# Reading the interface of a minibinder against a YbjN domain

The target is a YbjN domain-containing protein from Chitinophagaceae, and the sequence used here may be just one domain of it.

Target sequence: MSTVEFVHAYIHRLCRQLGANADAIYNAKTGAWYFSRGASTIEVFLTNVGDNEETGRIFFRCIAPIYTITTNPIRQFELYQKMLELNTRHMGIKLALIPDKQLICVISERDIEGMDYGEFITVITDISYWAGYFETSLKEQFGKP

Starting binder, 63 residues: MDLEEKKAAISKLANILFQKGKKMSDEARSAIISEMERIAKEAGPENLTDFEKILLLSYKESQ

The two are predicted to dock like this:
């Protein structure tokens, strides 16, 4: 079984523990699994970083939207400065903008090489914790979107 | 507490464990975990999202 196939098996194993169906939460258009979280999701997928599939590195990546950006330009500057400060202060996790620039997300990722189920679970539980933590922090400082 | 308040409470308790768990006594950690489980039971597991279940799974395994 290839390293990618091990990670797919880890996702199915987690889904069984949650009482969820991995095929039901998979979106073939995006190639990702979407774990429910409030009115949003935790998006989980594999991505190749490199020139081709044989020579590239494959990352396990989890993305959780946590804050919708308002239209106030002054508050946006303060918000982005806060995100940079949080990224400096916290380890193994990052705040990021989605390409449409309306959403702030938390991202956790790692190379799949040598990743076992316990390490896989740690990545998902860590992003679940950080999504809650950062969402609360941003809402307290910048208000509900 | 309504369902959304129960979900928020589970998340807040999980944050306490993440931030302070190493500094707590075993009894204090167990009390927080038990309270998370009590709230989850009252909400009904079928009414929780994957997010709450993932948080509960990690701490029920004695992390």
């Amino acid at each position: 079984m290839s390293t990618v196939e091990f990670v797919h098996a880890y996702i199915h194993r987690l889904c069984r523990q949650l009482g969820a169906n991995a095929d039901a939460i998979y979106n073939a258009k995006t190639g990702a699994w979407y774990f429910s979280r409030g009115a949003s999701t935790i998006e989980v997928f594999l991505t190749n970083v490199g020139d081709n599939e044989e020579t590239g590195r494959i990352f396990f990546r989890c993305i959780a939207p946590i804050y919708t950006i308002t239209t106030n330009p002054i508050r946006q500057f303060e918000l982005y400065q806060k995100m940079l400060e949080l990224n400096t202060r916290h380890m193994g996790i990052k705040l990021a903008l989605i390409p449409d620039k309306q959403l702030i997300c938390v991202i956790s990722e790692r190379d799949i090489e040598g990743m076992d189920y316990g390490e896989f679970i740690t990545v998902i539980t860590d992003i679940s914790y950080w999504a809650g933590y950062f969402e609360t922090s941003l809402k307290e400082q910048f208000g509900k979107p | 507490m309504d369902l959304e308040e129960k979900k928020a409470a589970i998340s807040k308790l999980a944050n306490i464990l993440f931030q302070k768990g190493k500094k707590m006594s075993d009894e204090a950690r167990s009390a927080i975990i038990s309270e998370m489980e009590r709230i989850a039971k009252e909400a009904g597991p079928e009414n929780l999202t994957d997010f709450e279940k993932i948080l509960l799974l990690s701490y029920k395994e004695s992390q």

The site combines a strand edge, around target F35, S36 and R37, with two helical surfaces, one bearing Q17 and L18 and the other running from Y117 to Y133. The starting binder meets it with helix 3 and the loop before it, while helix 1 lies against target Y129 and W130.

Every structure and effect here comes from comparing computed models, and none is measured. Each variant is judged against the baseline, the best design up to that point.

## Variant 1

Before I54->F goes on the order sheet, is it expected to hurt binding?

Prediction: Yes, binding suffers.

Binder I54, on helix 3, packs against target L18, I124 and T125. With phenylalanine there, the complex cannot be modelled reliably. Both side chains are hydrophobic, so the likely problem is shape: a broad, rigid ring may not fit where isoleucine does. The baseline stays.

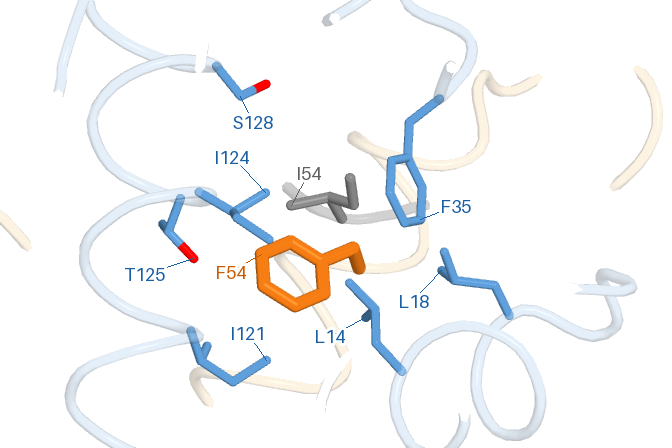
I54->F near target L18, I124 and T125, with the old side chain gray, the new one orange and target residues blue. Throughout, dashed lines are the polar contacts of just the one model drawn; a bond that most other predictions lack is treated as absent in the text.

## Variant 2

Do F18->L, K53->M and L55->E together compromise recognition of the target?

Prediction: Yes, recognition is compromised.

In the baseline, binder F18 rests on target Y129 and W130, binder K53 hydrogen-bonds to the backbone of target L18, and binder L55 lies on target S128. The variant has no dependable pose. Losing an aromatic ring, losing a hydrogen-bond donor or putting charge in the interface could each be responsible. None is kept.

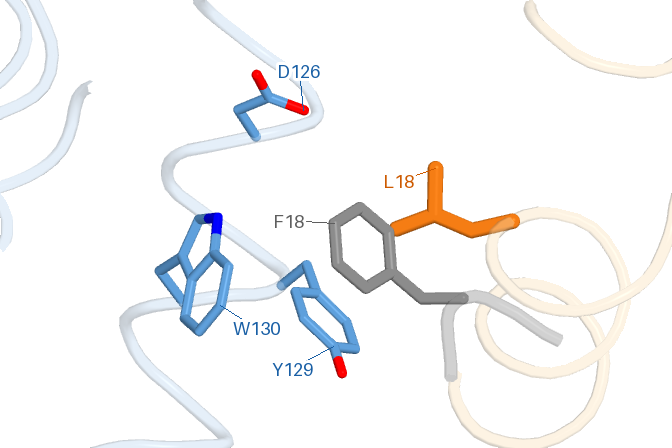
F18->L beside target D126, Y129 and W130.

## Variant 3

Which direction does affinity move with D50->Y and L57->N?

Prediction: Sharply downward.

Binder D50 packs on target F35 and S36 and makes several hydrogen bonds with S36, while binder L57 touches target Q17. The model cannot place this variant with confidence. A bulky tyrosine could disrupt the close fit at the strand, though the polar asparagine may share the blame. Both are dropped.

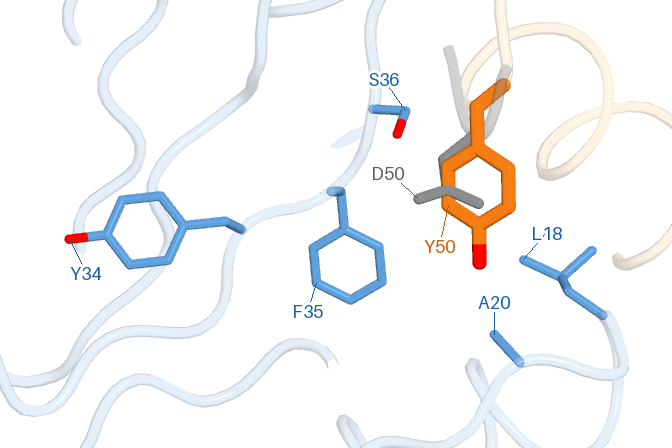
D50->Y near target Y34, F35 and S36.

## Variant 4

After D50->N, how well does this binder bind?

Prediction: Probably less well than before.

Asparagine is almost the same size as aspartate, yet the binding arrangement becomes uncertain. It removes the charge and swaps an accepting oxygen for a donating NH2 group. This suggests that the hydrogen bonds around target S36 depend on aspartate's chemistry as well as its shape. Binder D50 stays.

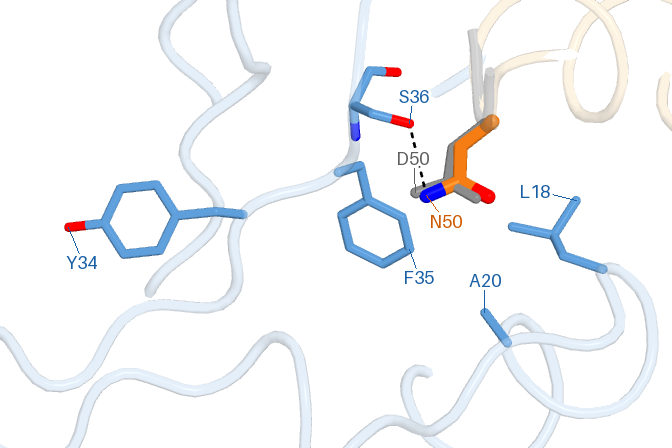
D50->N beside target F35 and S36.

## Variant 5

Would ordering N15->S with F51->Q mean giving up some binding?

Prediction: No, the pair actually helps.

Binder S15 still packs on target Y129 and adds a hydrogen bond to it. Binder Q51 preserves phenylalanine's backbone bond with target S36 and its packing on R37 and S128. It also reaches target I42 and hydrogen-bonds to the backbone of S128, which a phenyl ring cannot do. Binder T49 gains contact with target R37. Either replacement could explain the gain, and both enter the baseline.

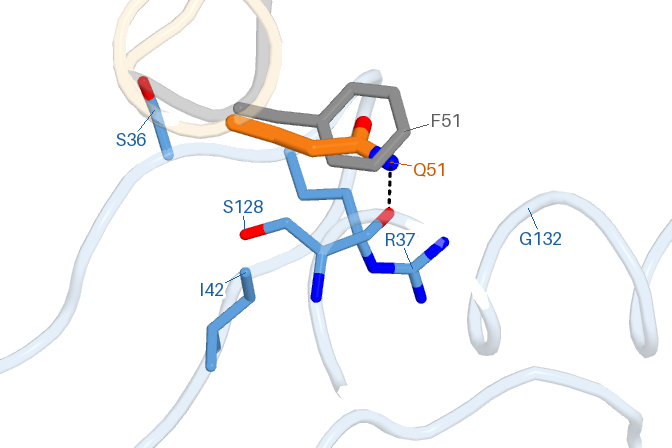
F51->Q among target S36, R37, I42 and S128.

## Variant 6

Does E61->L compromise recognition of the target?

Prediction: No, recognition is essentially unaffected.

Near the end of helix 3, binder E61 hydrogen-bonds to target Q17, whereas leucine finds no lasting partner. Binder S15 also loses its contacts with target Y129, and binder F18 its contact with target D126. These losses leave the even result unexplained. The baseline is unchanged.

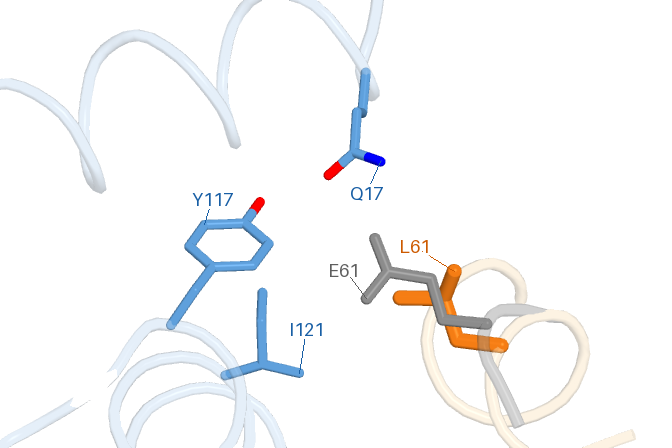
E61->L near target Q17, Y117 and I121.

## Variant 7

Which way does affinity move with P45->S, S58->A and E61->L?

Prediction: Upward.

This time binder L61 trades the glutamate's bond to target Q17 for hydrophobic packing on I121. Binder A58 sits on target T125 as serine did, and alanine generally favors a helix. Loop position 45 stays clear of the target. Since E61->L alone was neutral, the gain seems to need at least one of its companions. All three are carried forward.

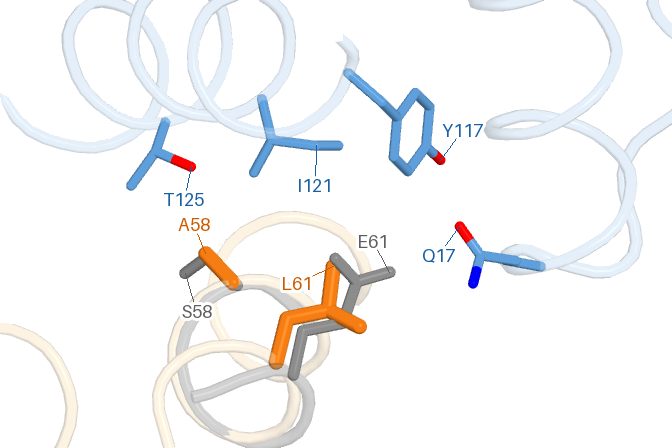
S58->A and E61->L near target Q17, Y117, I121 and T125.

## Variant 8

After Q51->F, A58->S and L61->E, how well does the binder bind?

Prediction: Probably far less well than before.

All three restore starting residues. Binder F51 lacks the hydrogen bond to the backbone of target S128, binder E61 gives up the packing on target I121, and binder S58 still touches target T125. The result suggests that the three residues removed matter as a group, without ranking them. The baseline keeps them.

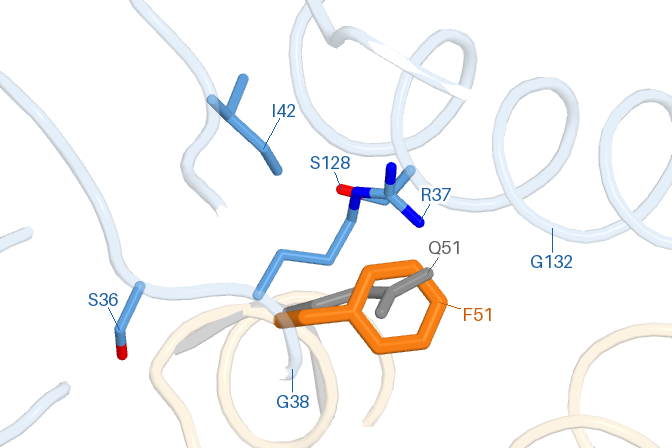
Q51->F near target S36, R37, I42 and S128.

## Variant 9

Before Q19->I and L56->V are ordered together, are they expected to hurt binding?

Prediction: No, the pair is essentially neutral.

Binder Q19, on helix 1, hydrogen-bonds to target Y129, while isoleucine only grazes that ring. Binder position 56 has no regular target contact in either form, and binder Q51 picks up packing on target I42. A loss and a gain may be cancelling. Neither replacement is adopted here.

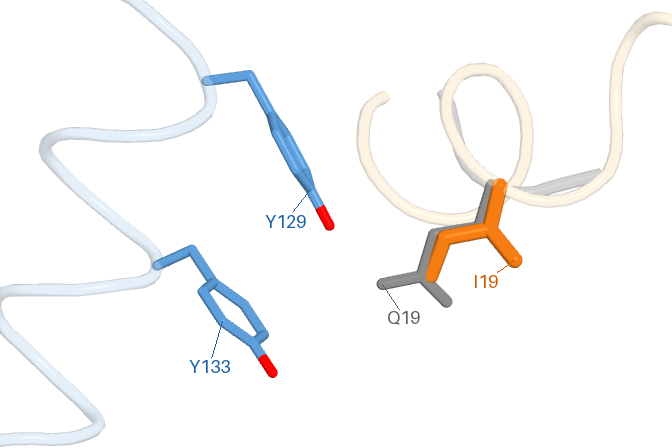
Q19->I beside target Y129 and Y133.

## Variant 10

Is recognition of the target compromised by Q19->L with D50->E?

Prediction: Yes, it weakens.

Binder E50 keeps the hydrogen bonds with target S36, and its longer side chain packs on target L18 and A20 as well as F35. Binder L19 loses the bond to target Y129 and hardly meets it. That loss or a strained glutamate could be the cost, so added contacts need not mean a better design. Both are discarded.

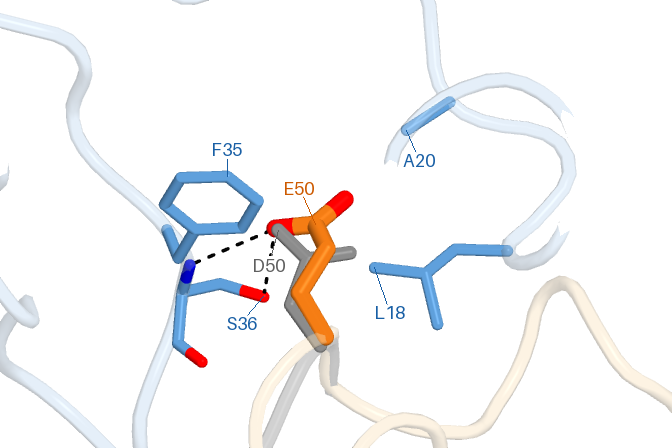
D50->E among target L18, A20, F35 and S36.

## Variant 11

In which direction do E5->F, S15->N and I54->V move affinity?

Prediction: Steeply downward.

Binder position 5 remains away from the target. Binder N15 gains a hydrogen bond to target Y129, which serine only brushes, and binder V54 keeps isoleucine's contacts with target L18 and I124. The contacts do not explain the drop. Valine may underfill its space, but the other replacements could also contribute. The baseline stands.

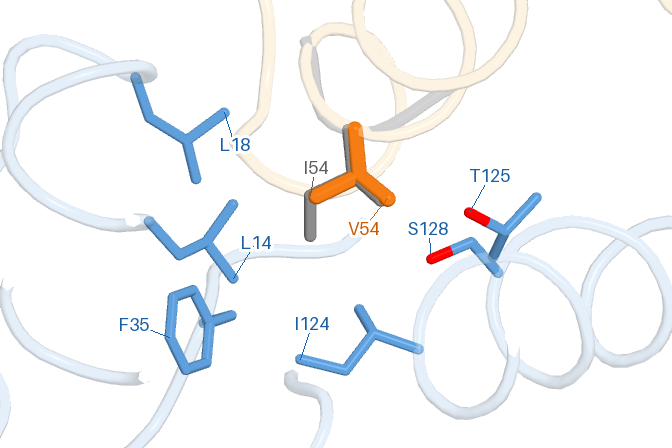
I54->V near target L18, F35, I124 and T125.

## Variant 12

With S15->V and K53->R, how well does the binder bind?

Prediction: Probably much less well.

Binder V15 packs on target Y129 more than serine does, and binder R53, like lysine, scarcely reaches target L18. The contacts offer no clear cause. Valine lacks a hydroxyl and is less suited to a helix, while arginine adds bulk, but these effects cannot be separated. Neither is retained.

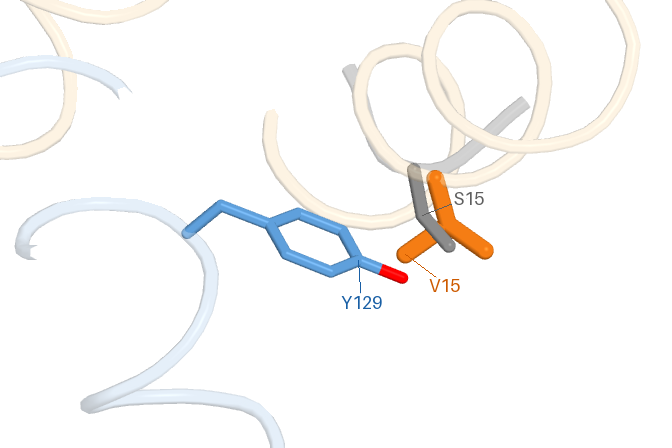
S15->V next to target Y129.

## Variant 13

Would L56->V on its own be expected to hurt binding if ordered?

Prediction: No, it actually helps.

Neither side chain holds a contact with the target. Elsewhere, binder Q51 gains packing on target I42, and binder K53 bonds to the backbone of target L18. The effect is presumably indirect, perhaps through how helix 3 settles. It also suggests that Q19->I offset this benefit in variant 9. V56 joins the baseline.

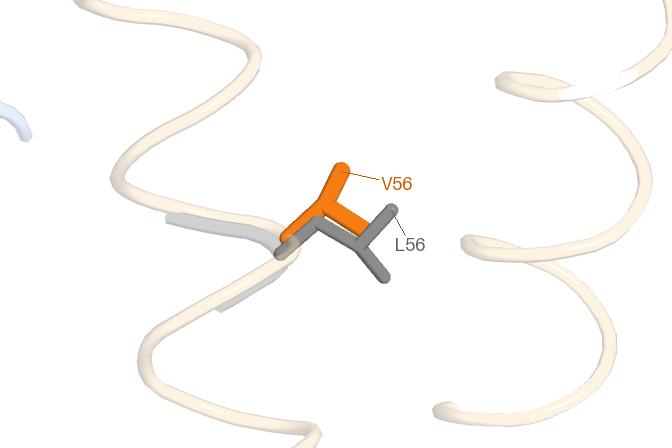
L56->V, with no target residue close enough to draw.

## Variant 14

Does I33->A compromise recognition of the target?

Prediction: No, recognition improves.

Binder position 33 lies on helix 2, off the interface. With alanine, binder F18 and I54 gain packing on target T125, and binder Q19 on target Y129. The hydrogen bonds from binder S15 and K53 disappear, as does binder F18's contact with target W130. The smaller side chain may let the helices shift into a better fit. A33 is carried forward.

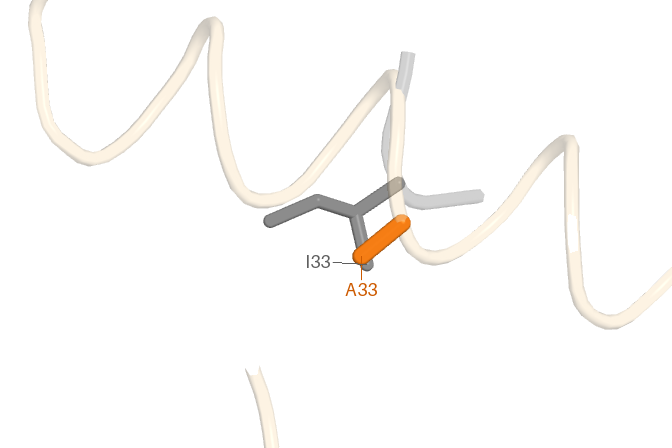
I33->A, with no target residue near enough to show.

## Variant 15

Where does affinity go with F18->I, L61->K and S62->K?

Prediction: Far downward.

Binder I18 keeps target Y129 but loses T125. Binder K61 gives up leucine's packing on target Q17 and I121, and binder K62 loses serine's faint touch on I121. Packing by binder Q19, Q51 and I54 also thins. Reduced hydrophobic coverage of the target helix is a plausible cause, though no single replacement is isolated. All are rejected.

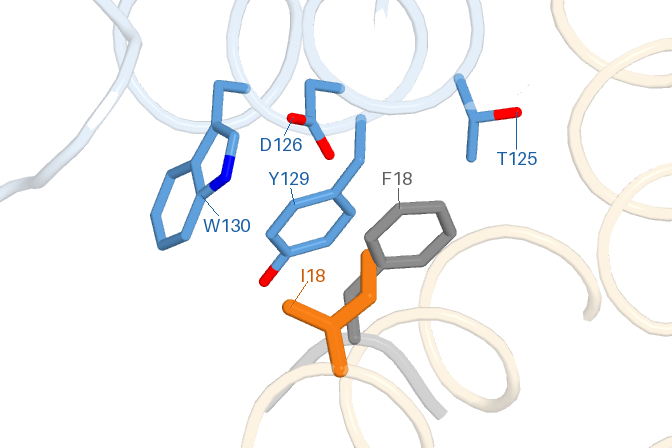
F18->I near target T125, D126, Y129 and W130.

## Variant 16

After I54->R and L55->F, how well does the binder bind?

Prediction: Probably far less well than before.

Binder I54 now contacts target L18, I124, T125 and S128, and binder L55 contacts target S128 and Y129. No convincing pose emerges for the variant. Arginine would bring a long, charged side chain into a largely nonpolar patch, and phenylalanine could crowd the space next to it. The baseline holds.

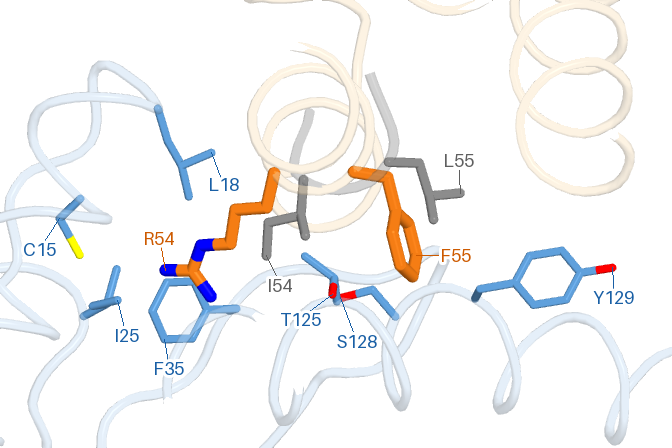
I54->R and L55->F laid onto the earlier design's pose, near target L18, F35, T125, S128 and Y129.

## Variant 17

Before L55->A goes on the order sheet, is it expected to hurt binding?

Prediction: Yes, binding suffers badly.

Alanine no longer reaches target S128 and Y129, and binder Q51 loses target I42. A regained hydrogen bond from binder S15 to target Y129 does not compensate. This single replacement suggests that leucine's packing is an important part of the interface. L55 stays.

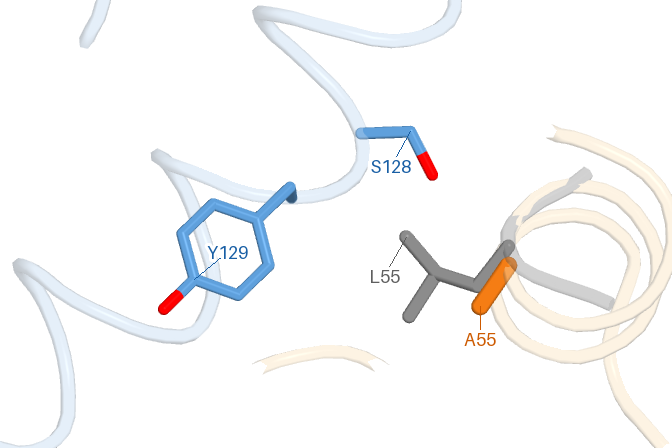
L55->A beside target S128 and Y129.

## Variant 18

Does L61->F compromise recognition of the target?

Prediction: Yes, recognition is compromised.

Binder L61 packs on target Q17 and I121, but phenylalanine settles on neither. Hydrogen bonds from binder S15 and K53 return without rescuing the design. Hydrophobicity alone seems insufficient here, and leucine's shape may fit better. The replacement is not kept.

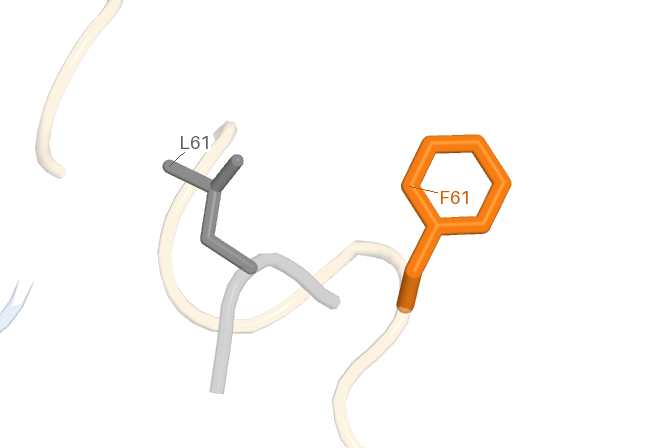
L61->F, with the old binder laid onto the new pose and no target residue close enough to draw.

## Variant 19

Which direction does affinity move with T49->E?

Prediction: Strongly downward.

Binder T49, in the loop before helix 3, packs on target S36 and R37. Glutamate might seem a natural partner for that arginine, yet the model finds no reliable complex. A longer, charged side chain may disturb the loop that positions binder D50 and Q51. T49 remains.

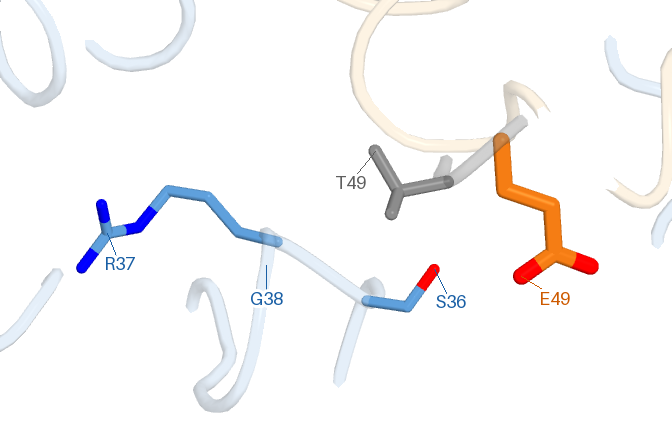
T49->E laid onto the earlier design's pose, near target S36, R37 and G38.

## The resulting design

Variant 14 is the best overall, with a confidently modelled interface and far better predicted binding than the start. It carries N15->S, I33->A, P45->S, F51->Q, L56->V, S58->A and E61->L.

Final sequence: MDLEEKKAAISKLASILFQKGKKMSDEARSAIASEMERIAKEAGSENLTDQEKILVLAYKLSQ

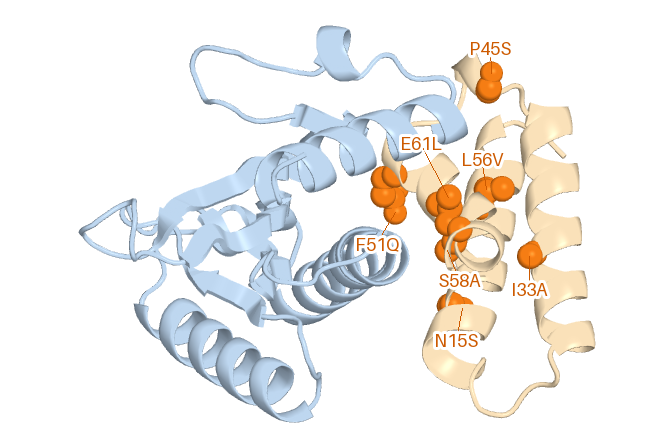
The final complex, with the target pale blue, the binder pale orange and side chains that differ from the start as orange spheres.

## What this target wants

At the strand edge around target S36, the predictions favor binder T49, D50 and Q51: a compact loop residue, a short hydrogen-bonding acid, and an amide that reaches the backbone of target S128. Glutamate at 49 and asparagine at 50 each fare worse alone.

Along the target's helices, they favor aliphatic side chains of the right size on binder helix 3. I54 meets target L18, I124 and T125, L55 meets S128 and Y129, A58 meets T125, and L61 meets Q17 and I121. Avoid phenylalanine at binder 54 or 61 and alanine at 55. Charged replacements at these three positions also fare poorly, though only tested in combination.

Around target Y129, the favored binder has a small polar S15, an aromatic F18 and a hydrogen-bonding Q19, although none is tested in isolation. Away from the interface, the smaller A33 and V56 each improve predicted binding. The hydrogen bonds from binder S15 and K53 appear in losing variants too, so the predictions favor preserving fit over simply adding bonds.